# A minibinder for a Microbulbifer DUF6265 domain

The binder covers a surface made largely of β-strands on a DUF6265 domain-containing protein from Microbulbifer. Hydrophobic and charged side chains lie side by side there, bordered by loops. The binder has 77 residues and meets this surface with strands, loops and two helices.

Target sequence: MLIRNRLASAMLALACASPLFAQAQNCTSLGDLRWLLGNWHHADAGKQMTEQWRQVSAQTFEGVGLSRAAAGSAVDTEMLRLAEMSGEIFYLAKVSHNMLPVAFKLTSCDVGTAVFENPSHDFPRRLEYRLMSADRLQVLVRGSGAKSYTLNFHRAGH

Starting binder: MRKIKKPFVPNLAEPWPPVDRDNSSVVIIDEEQLRELLKESAEEQGVEVEEAEKELEKNGFLVVGQKGGLVYLLSLE

Here is the predicted structure of the unmutated complex.
């Protein structure tokens, strides 16, 4: 499985202020994901969403996802966690109707980009966070089939 | 079963070390302990143990429980 890693193949543009891709190819530390910290807001297609991330320890970010349809007053809450566990990073998502959190493993890390996957989950199967600029975050959500969507967040205050 | 990189050691009488802020450890778990853990987790979730085993082998990781906000996650090397 891991022998098929393709990570050495593509050299990304040399935009890193420090040397090359060294930080982008080190996907085992939450330090590489500090750009996710803060408050993110999405208001698009009549839907409002926020995603907040805080560092609560050296090995854990805690997040909260809130969403509200424009026509509704109900707020859906998703409890999120990024956990660094022995050189790996896991994205945990808990919604109220699931008995257990769903885990996704960090499978790709680049400057401002992180991909989390669960090959056994039907939807979502893959979450890709992309920092498009200092205050713009894109989240691509994909399933096992053609089902997918993109969320565009902007950084917000409290 | 493969050697589990940094698993939680099951203690059936006490809580597992969870995935949380500061609780991560490296242990070696034998096949019998792993099988017992997977059976307990699958039974609690109402799924077949074979499904849990397949998911762990396919993904290399599996959430096996949650108690009081603590999450128990296995990760294979």
């Amino acid at each position: 499985m891991l022998i098929r890693n393709r990570l050495a193949s593509a050299m990304l543009a040399l935009a890193c202020a420090s040397p090359l891709f060294a930080q982008a190819q080190n996907c085992t530390s939450l330090g590489d994901l500090r750009w996710l910290l803060g408050n993110w807001h999405h208001a698009d297609a009549g839907k409002q969403m926020t995603e907040q991330w805080r560092q609560v320890s050296a090995q854990t970010f805690e997040g909260v996802g809130l969403s509200r349809a424009a026509a509704g007053s109900a707020v859906d809450t998703e409890m999120l966690r990024l956990a660094e566990m022995s050189g790996e990073i896991f994205y945990l998502a808990k919604v109220s109707h699931n008995m257990l959190p769903v885990a996704f493993k960090l499978t790709s890390c680049d400057v401002g980009t992180a991909v989390f996957e669960n090959p056994s989950h039907d939807f979502p199967r893959r979450l890709e966070y992309r920092l498009m600029s200092a205050d713009r975050l894109q989240v691509l959500v994909r399933g096992s089939g053609a089902k997918s969507y993109t969320l565009n967040f902007h950084r917000a205050g409290h | 079963m493969r050697k589990i990189k940094k698993p939680f050691v099951p203690n059936l009488a006490e809580p597992w070390p969870p995935v949380d802020r500061d609780n991560s450890s490296v242990v070696i778990i034998d096949e019998e302990q792993l099988r017992e853990l997977l059976k307990e987790s699958a039974e609690e979730q109402g799924v077949e143990v074979e499904e849990a085993e397949k998911e762990l082998e396919k993904n290399g990781f599996l959430v096996v429980g949650q108690k009081g906000g603590l999450v128990y996650l296995l990760s294979l090397e």

All structures and binding outcomes here are computed by a model, not measured. Each mutant carries two binder edits and is compared with the best design so far.

## The surface around target Met85 and Phe90

The mutant with p.Ser24Leu and p.Ser75Leu is predicted to bind about as well as the starting design, which is retained. Binder Ser24 only grazes the target, whereas leucine rests against target Met85. On strand 4, Leu75 trades serine's hydrogen bond to target Glu88 for contact with Met85 and Phe90. The nonpolar gains may offset the lost bond.

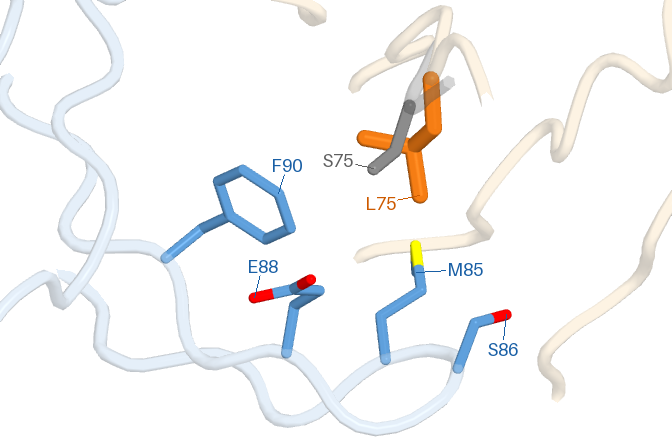
The p.Ser75Leu site near target Met85, Glu88 and Phe90, with the old side chain gray, the new one orange and target residues blue. These views use one predicted model apiece and draw its polar contacts as dashes; some don't hold up in repeat predictions, and the text doesn't count them.

With p.Lys6Arg and p.Phe61Asp, the binder is predicted to bind far worse. Binder Lys6 normally hydrogen-bonds to the backbone of target Ser86, while Phe61, on strand 3, lies against target Phe90, Ala103, Phe104, Lys105 and Asn118. The model cannot place this mutant reliably. Putting a small, charged group where an aromatic ring sat is the likelier cause.

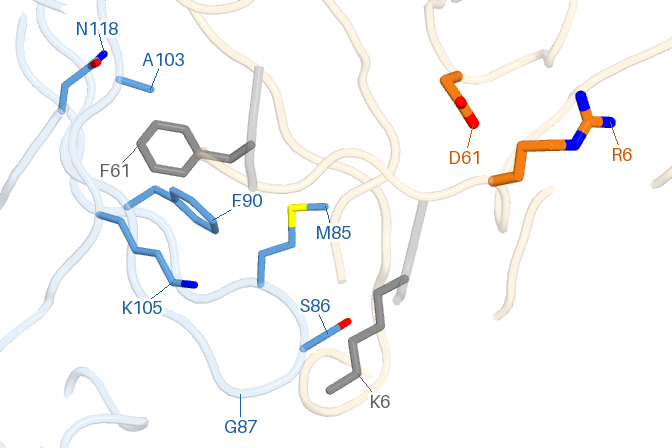
The edits p.Phe61Asp and p.Lys6Arg, laid onto the earlier pose near target Ser86, Phe90 and Ala103.

The pair p.Pro7Lys and p.Leu74Val is predicted to be advantageous, and this mutant becomes the best design so far. Neither original residue has a steady target contact. On strand 1, Lys7 now lies along target Glu84 and Met85 and hydrogen-bonds to the Glu84 backbone, while Val74 brushes Met85. Unlike proline, lysine has a backbone NH and a long, flexible side chain, which may suit this strand, though the edits share the credit.

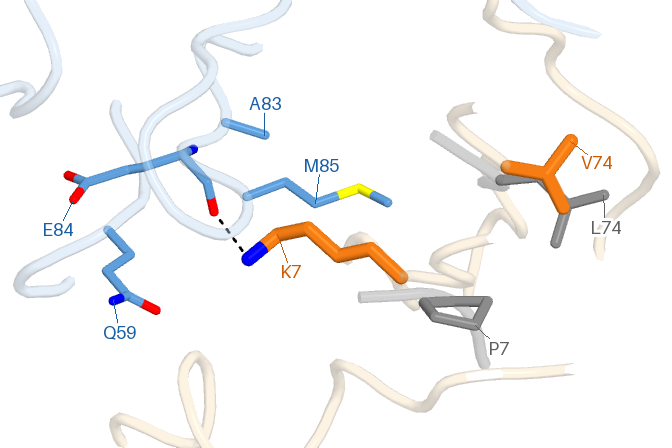
The edits p.Pro7Lys and p.Leu74Val near target Glu84 and Met85, with the old binder laid onto the new pose.

Combining p.Val71Tyr with p.Val74Gly makes the binder far less likely to bind, by the model. Binder Val71 had rested on target Pro101, and the mutant has no dependable pose. Tyrosine may crowd that spot, or glycine may destabilize strand 4.

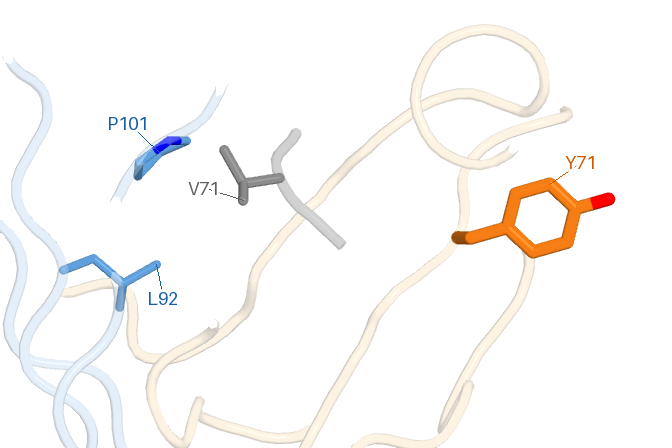
The p.Val71Tyr edit, laid onto the earlier pose beside target Leu92 and Pro101.

The edits p.Lys58Ile and p.Phe61Ile are predicted to be severely damaging. On helix 2, Ile58 still touches target Pro119, as lysine did, but Ile61 retains only Phe90 among the ring's partners. The pose shifts, and binder Lys5 and Lys7 lose contact with target Ser86 and Glu84, respectively. Hydrophobicity alone seems insufficient at position 61, where branched isoleucine lacks the ring's reach.

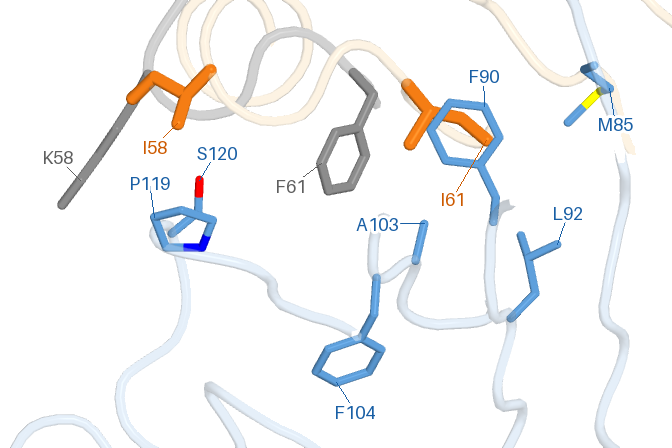
The edits p.Phe61Ile and p.Lys58Ile with target Phe90, Ala103, Phe104 and Pro119.

A mutant carrying p.Asp22Pro and p.Ser75Asp is predicted to bind much worse, and its placement is uncertain. Binder Asp22 has no steady target contact, but proline could distort its loop. Asp75 puts a negative charge where serine hydrogen-bonded to target Glu88. Repulsion would explain why aspartate fares badly where leucine was accepted.

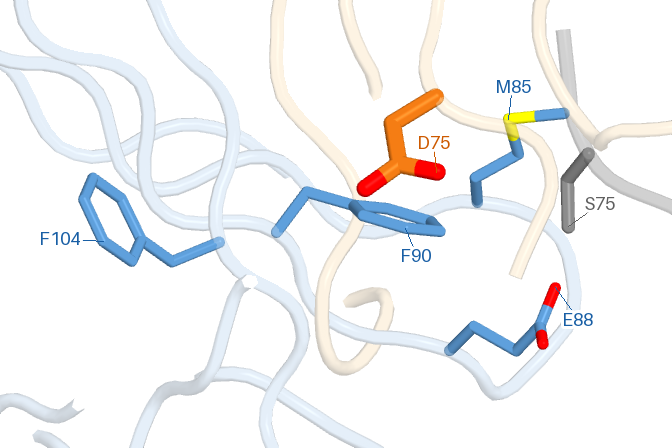
The p.Ser75Asp edit, laid onto the earlier pose near target Met85, Glu88 and Phe90.

Together, p.Lys5Tyr and p.Leu73Val are predicted to be tolerated, leaving the best design so far unchanged. Tyr5 gives up lysine's contacts with target Met85 and Ser86, and binder Lys7 loses its hold on target Glu84, so these contacts appear dispensable here. On strand 4, the smaller Val73 still reaches target Met85 and Phe90.

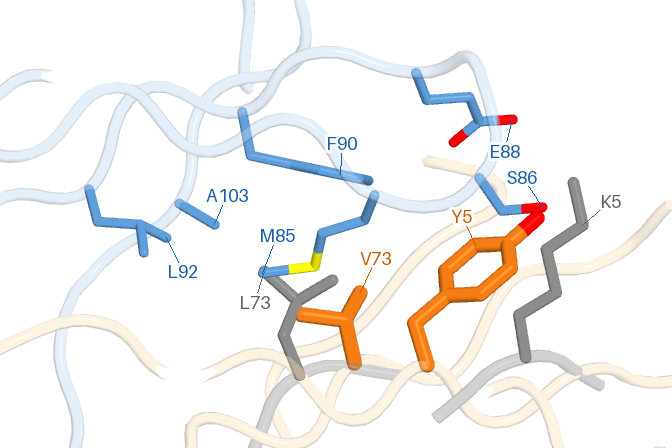
The edits p.Leu73Val and p.Lys5Tyr with target Met85, Ser86 and Phe90.

## The binder's loops and neighboring contacts

Predicted binding is essentially unchanged by p.Asp22Asn and p.Gln45Arg, so neither is kept. Asn22 makes glancing contact with target Val56 and Ser57. On helix 1, Arg45 keeps glutamine's contact with target Leu100 but loses Met99. Neither change of charge creates a salt bridge.

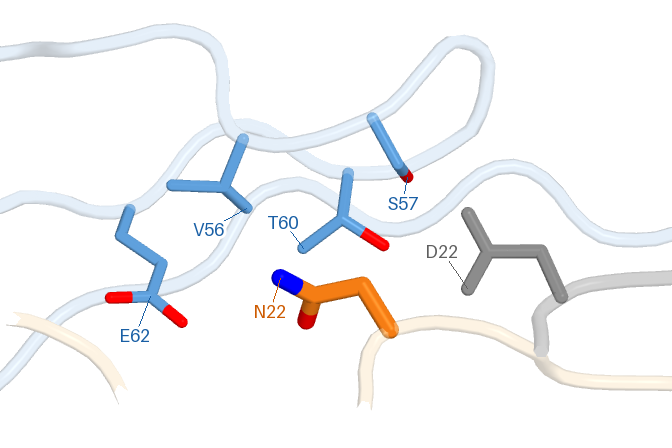
The p.Asp22Asn edit near target Val56 and Ser57, with the old binder laid onto the new pose.

The mutant with p.Leu12Gln and p.Leu73Met is about as likely to bind, by the model, and is not carried forward. Binder Leu12 had nestled among target Met79, Arg81, Leu92, Ala93, Lys94 and Pro101, while glutamine only skims Glu62 and Arg81. Met73 keeps target Phe90 but loses Met85. The contacts do not explain why these losses cost so little.

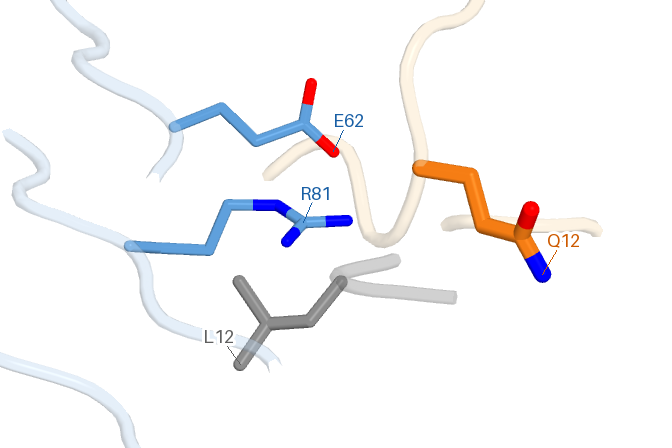
The p.Leu12Gln edit near target Glu62 and Arg81, with the old binder laid onto the new pose.

## The binder's strands against the target sheet

Pairing p.Lys5Tyr with p.Leu73Tyr is predicted to be highly damaging. Tyr5 again has no steady partner, and Tyr73 still touches target Met85 and Phe90. This mutant differs from the tolerated Tyr5 and Val73 mutant only at position 73, which isolates that tyrosine as the problem. Its bulk or its hydroxyl probably fits poorly, although the contacts alone would not reveal this.

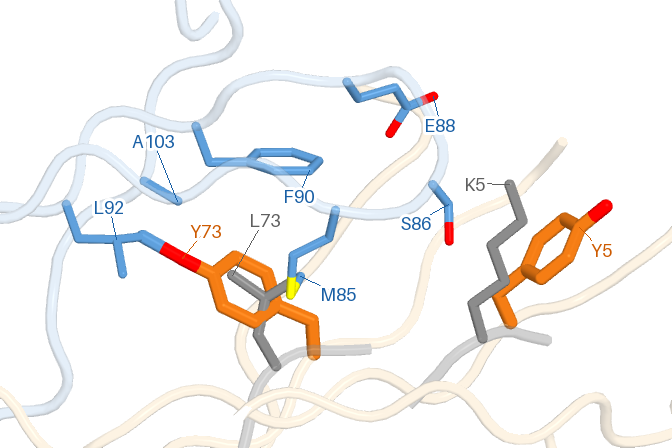
The edits p.Leu73Tyr and p.Lys5Tyr with target Met85, Ser86 and Phe90.

With p.Asp20Gly and p.Phe61Leu, the binder is much less likely to bind, by the model, which finds no convincing pose. Binder Asp20 has no steady target contact, though glycine could loosen its loop. Leucine may, like isoleucine, fail to cover the surface between target Phe90 and Asn118.

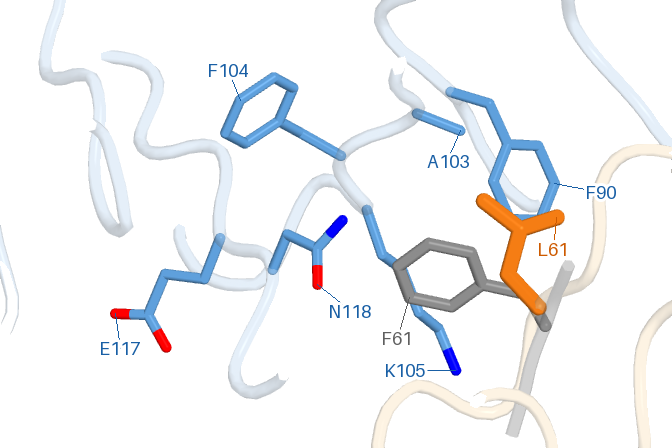
The p.Phe61Leu site with target Phe90, Ala103, Phe104 and Asn118.

The edits p.Lys5Leu and p.Asp22Thr give a mutant predicted to bind far worse, again without a reliable pose. One replaces a lysine lying against target Met85 and Ser86, and the other alters a loop residue with no steady partner. The contacts offer no clear explanation.

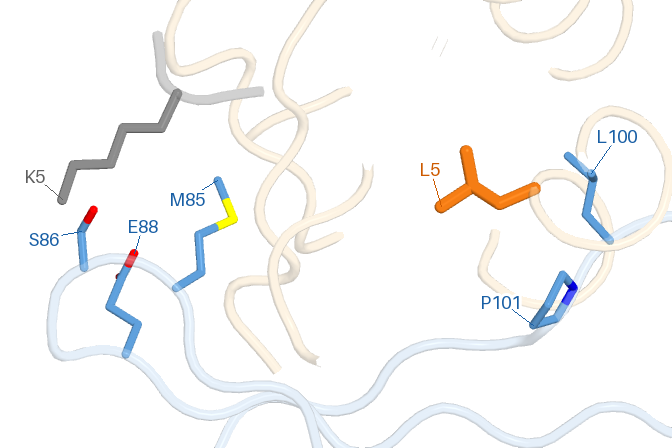
The p.Lys5Leu edit, laid onto the earlier pose near target Met85 and Ser86.

With p.Lys5Leu and p.Pro10Tyr, the binder is predicted to bind better, and both edits enter the best design so far. Leu5 keeps contact with target Met85. Binder Pro10 had only grazed target Arg81, but Tyr10 lies against Arg81 and Pro101 and hydrogen-bonds to the Met79 backbone. An aromatic ring suits both arginine's flat charged group and proline's ring. The pose shifts, giving binder Val9 a backbone hydrogen bond to target Arg81 and bringing binder Trp16 onto target Met79, while binder Ser75 loses its bond to target Glu88.

Because Leu5 appears in both this mutant and the previous one, the contrast points to Tyr10 helping, Thr22 hurting, or both.

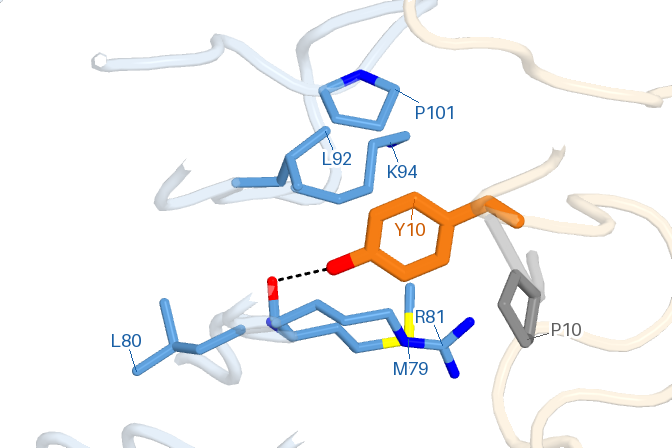
The p.Pro10Tyr edit with target Met79, Arg81 and Pro101.

The combination of p.Lys7Ala and p.Val9Arg is predicted to be damaging. Ala7 loses lysine's contacts with target Glu84 and Met85. Arg9 loses both valine's contact with target Leu92 and its backbone hydrogen bond to Arg81. Alanine may be too short, and arginine is plausibly a poor match for a site bordered by a leucine and another arginine.

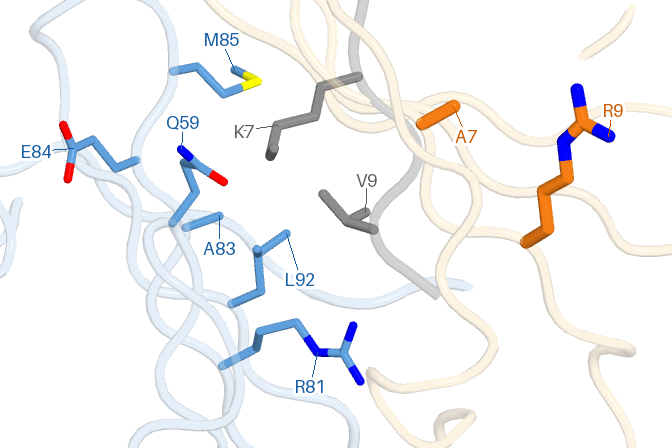
The edits p.Lys7Ala and p.Val9Arg with target Arg81, Glu84, Met85 and Leu92.

The mutant with p.Val26Ile and p.Phe61Met is predicted to bind worse. Ile26 adds target Ser86 to valine's contact with Met85, and Met61 preserves all the phenylalanine's partners. Methionine's reach may explain why the decline is milder than in the other position 61 mutants. Its flexible chain may still fit less snugly than a ring, although Ile26 could also contribute.

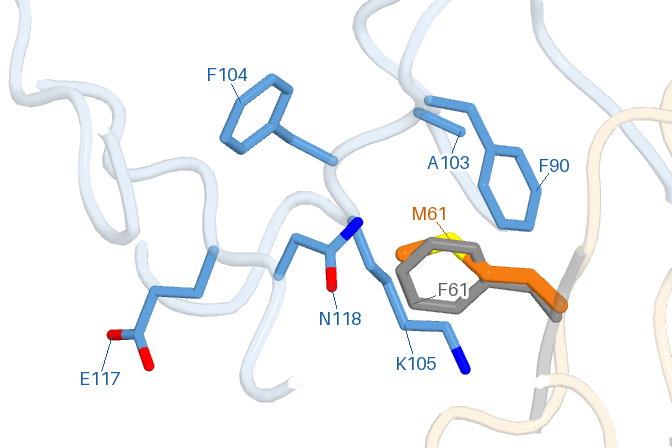
The p.Phe61Met edit with target Phe90, Ala103, Phe104, Lys105 and Asn118.

Introducing p.Pro15Lys with p.Leu73Val is predicted to be severely damaging and leaves no trustworthy pose. Binder Leu73 had contacted target Met85 and Phe90, whereas Pro15 had no steady partner. Valine was tolerated earlier, so suspicion falls on losing a proline that may stiffen the loop beside binder Trp16. However, the pose has shifted since then, and valine may now fit differently.

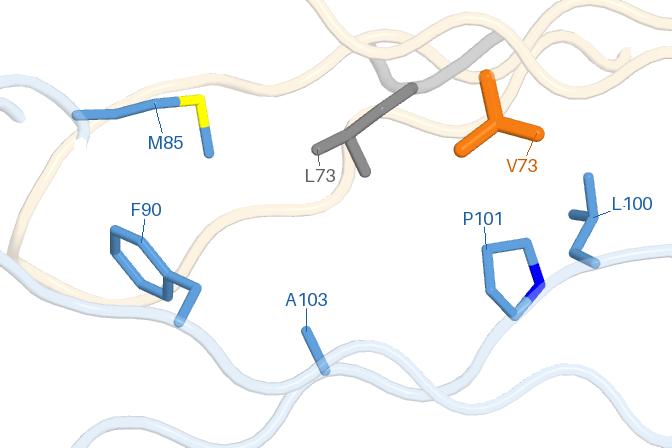
The p.Leu73Val site with target Met85 and Phe90.

## What this target wants from a binder

The best design overall carries p.Lys5Leu, p.Pro7Lys, p.Pro10Tyr and p.Leu74Val. It is predicted to bind far better than the starting design, and its interface is modelled with confidence.

Final binder: MRKILKKFVYNLAEPWPPVDRDNSSVVIIDEEQLRELLKESAEEQGVEVEEAEKELEKNGFLVVGQKGGLVYLVSLE

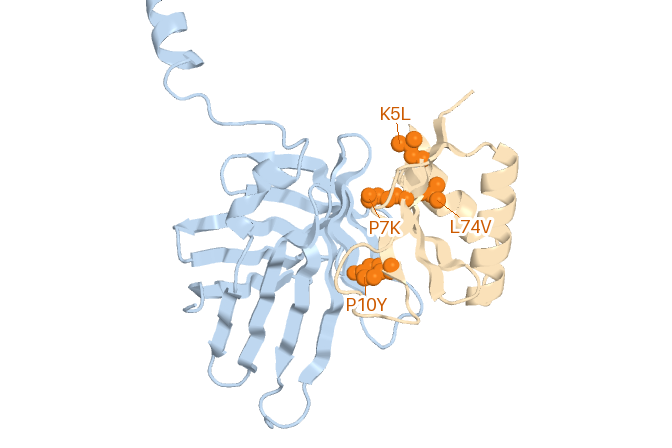
The final complex, with the target pale blue, the binder pale orange and side chains that differ from the start shown as orange spheres.

The predictions favor phenylalanine at binder position 61, spanning target Phe90, Ala103, Phe104, Lys105 and Asn118. Every mutant replacing it fares worse, though each also has a second edit. Position 73 suits a moderate aliphatic side chain against target Met85 and Phe90, with leucine the safest choice. Binder Val63 and Val71 cover target Leu100 and Pro101, while Lys58 and Asn59 hydrogen-bond to the target's Asn118 to Ser120 segment.

Along binder strand 1, the predictions favor a long side chain at position 7 beside target Glu84 and Met85, a small hydrophobic one at 9 against Leu92, and tyrosine at 10 against Arg81 and Pro101. Backbone hydrogen bonds accompany this fit.

The clearest thing to avoid is tyrosine at binder position 73. Paired edits also argue against aspartate at 61 or 75, arginine at 9, a large ring at 71 and glycine at 74. Binder loop positions 15, 20 and 22 deserve caution too, since residues with no steady target contact may still shape the parts that bind.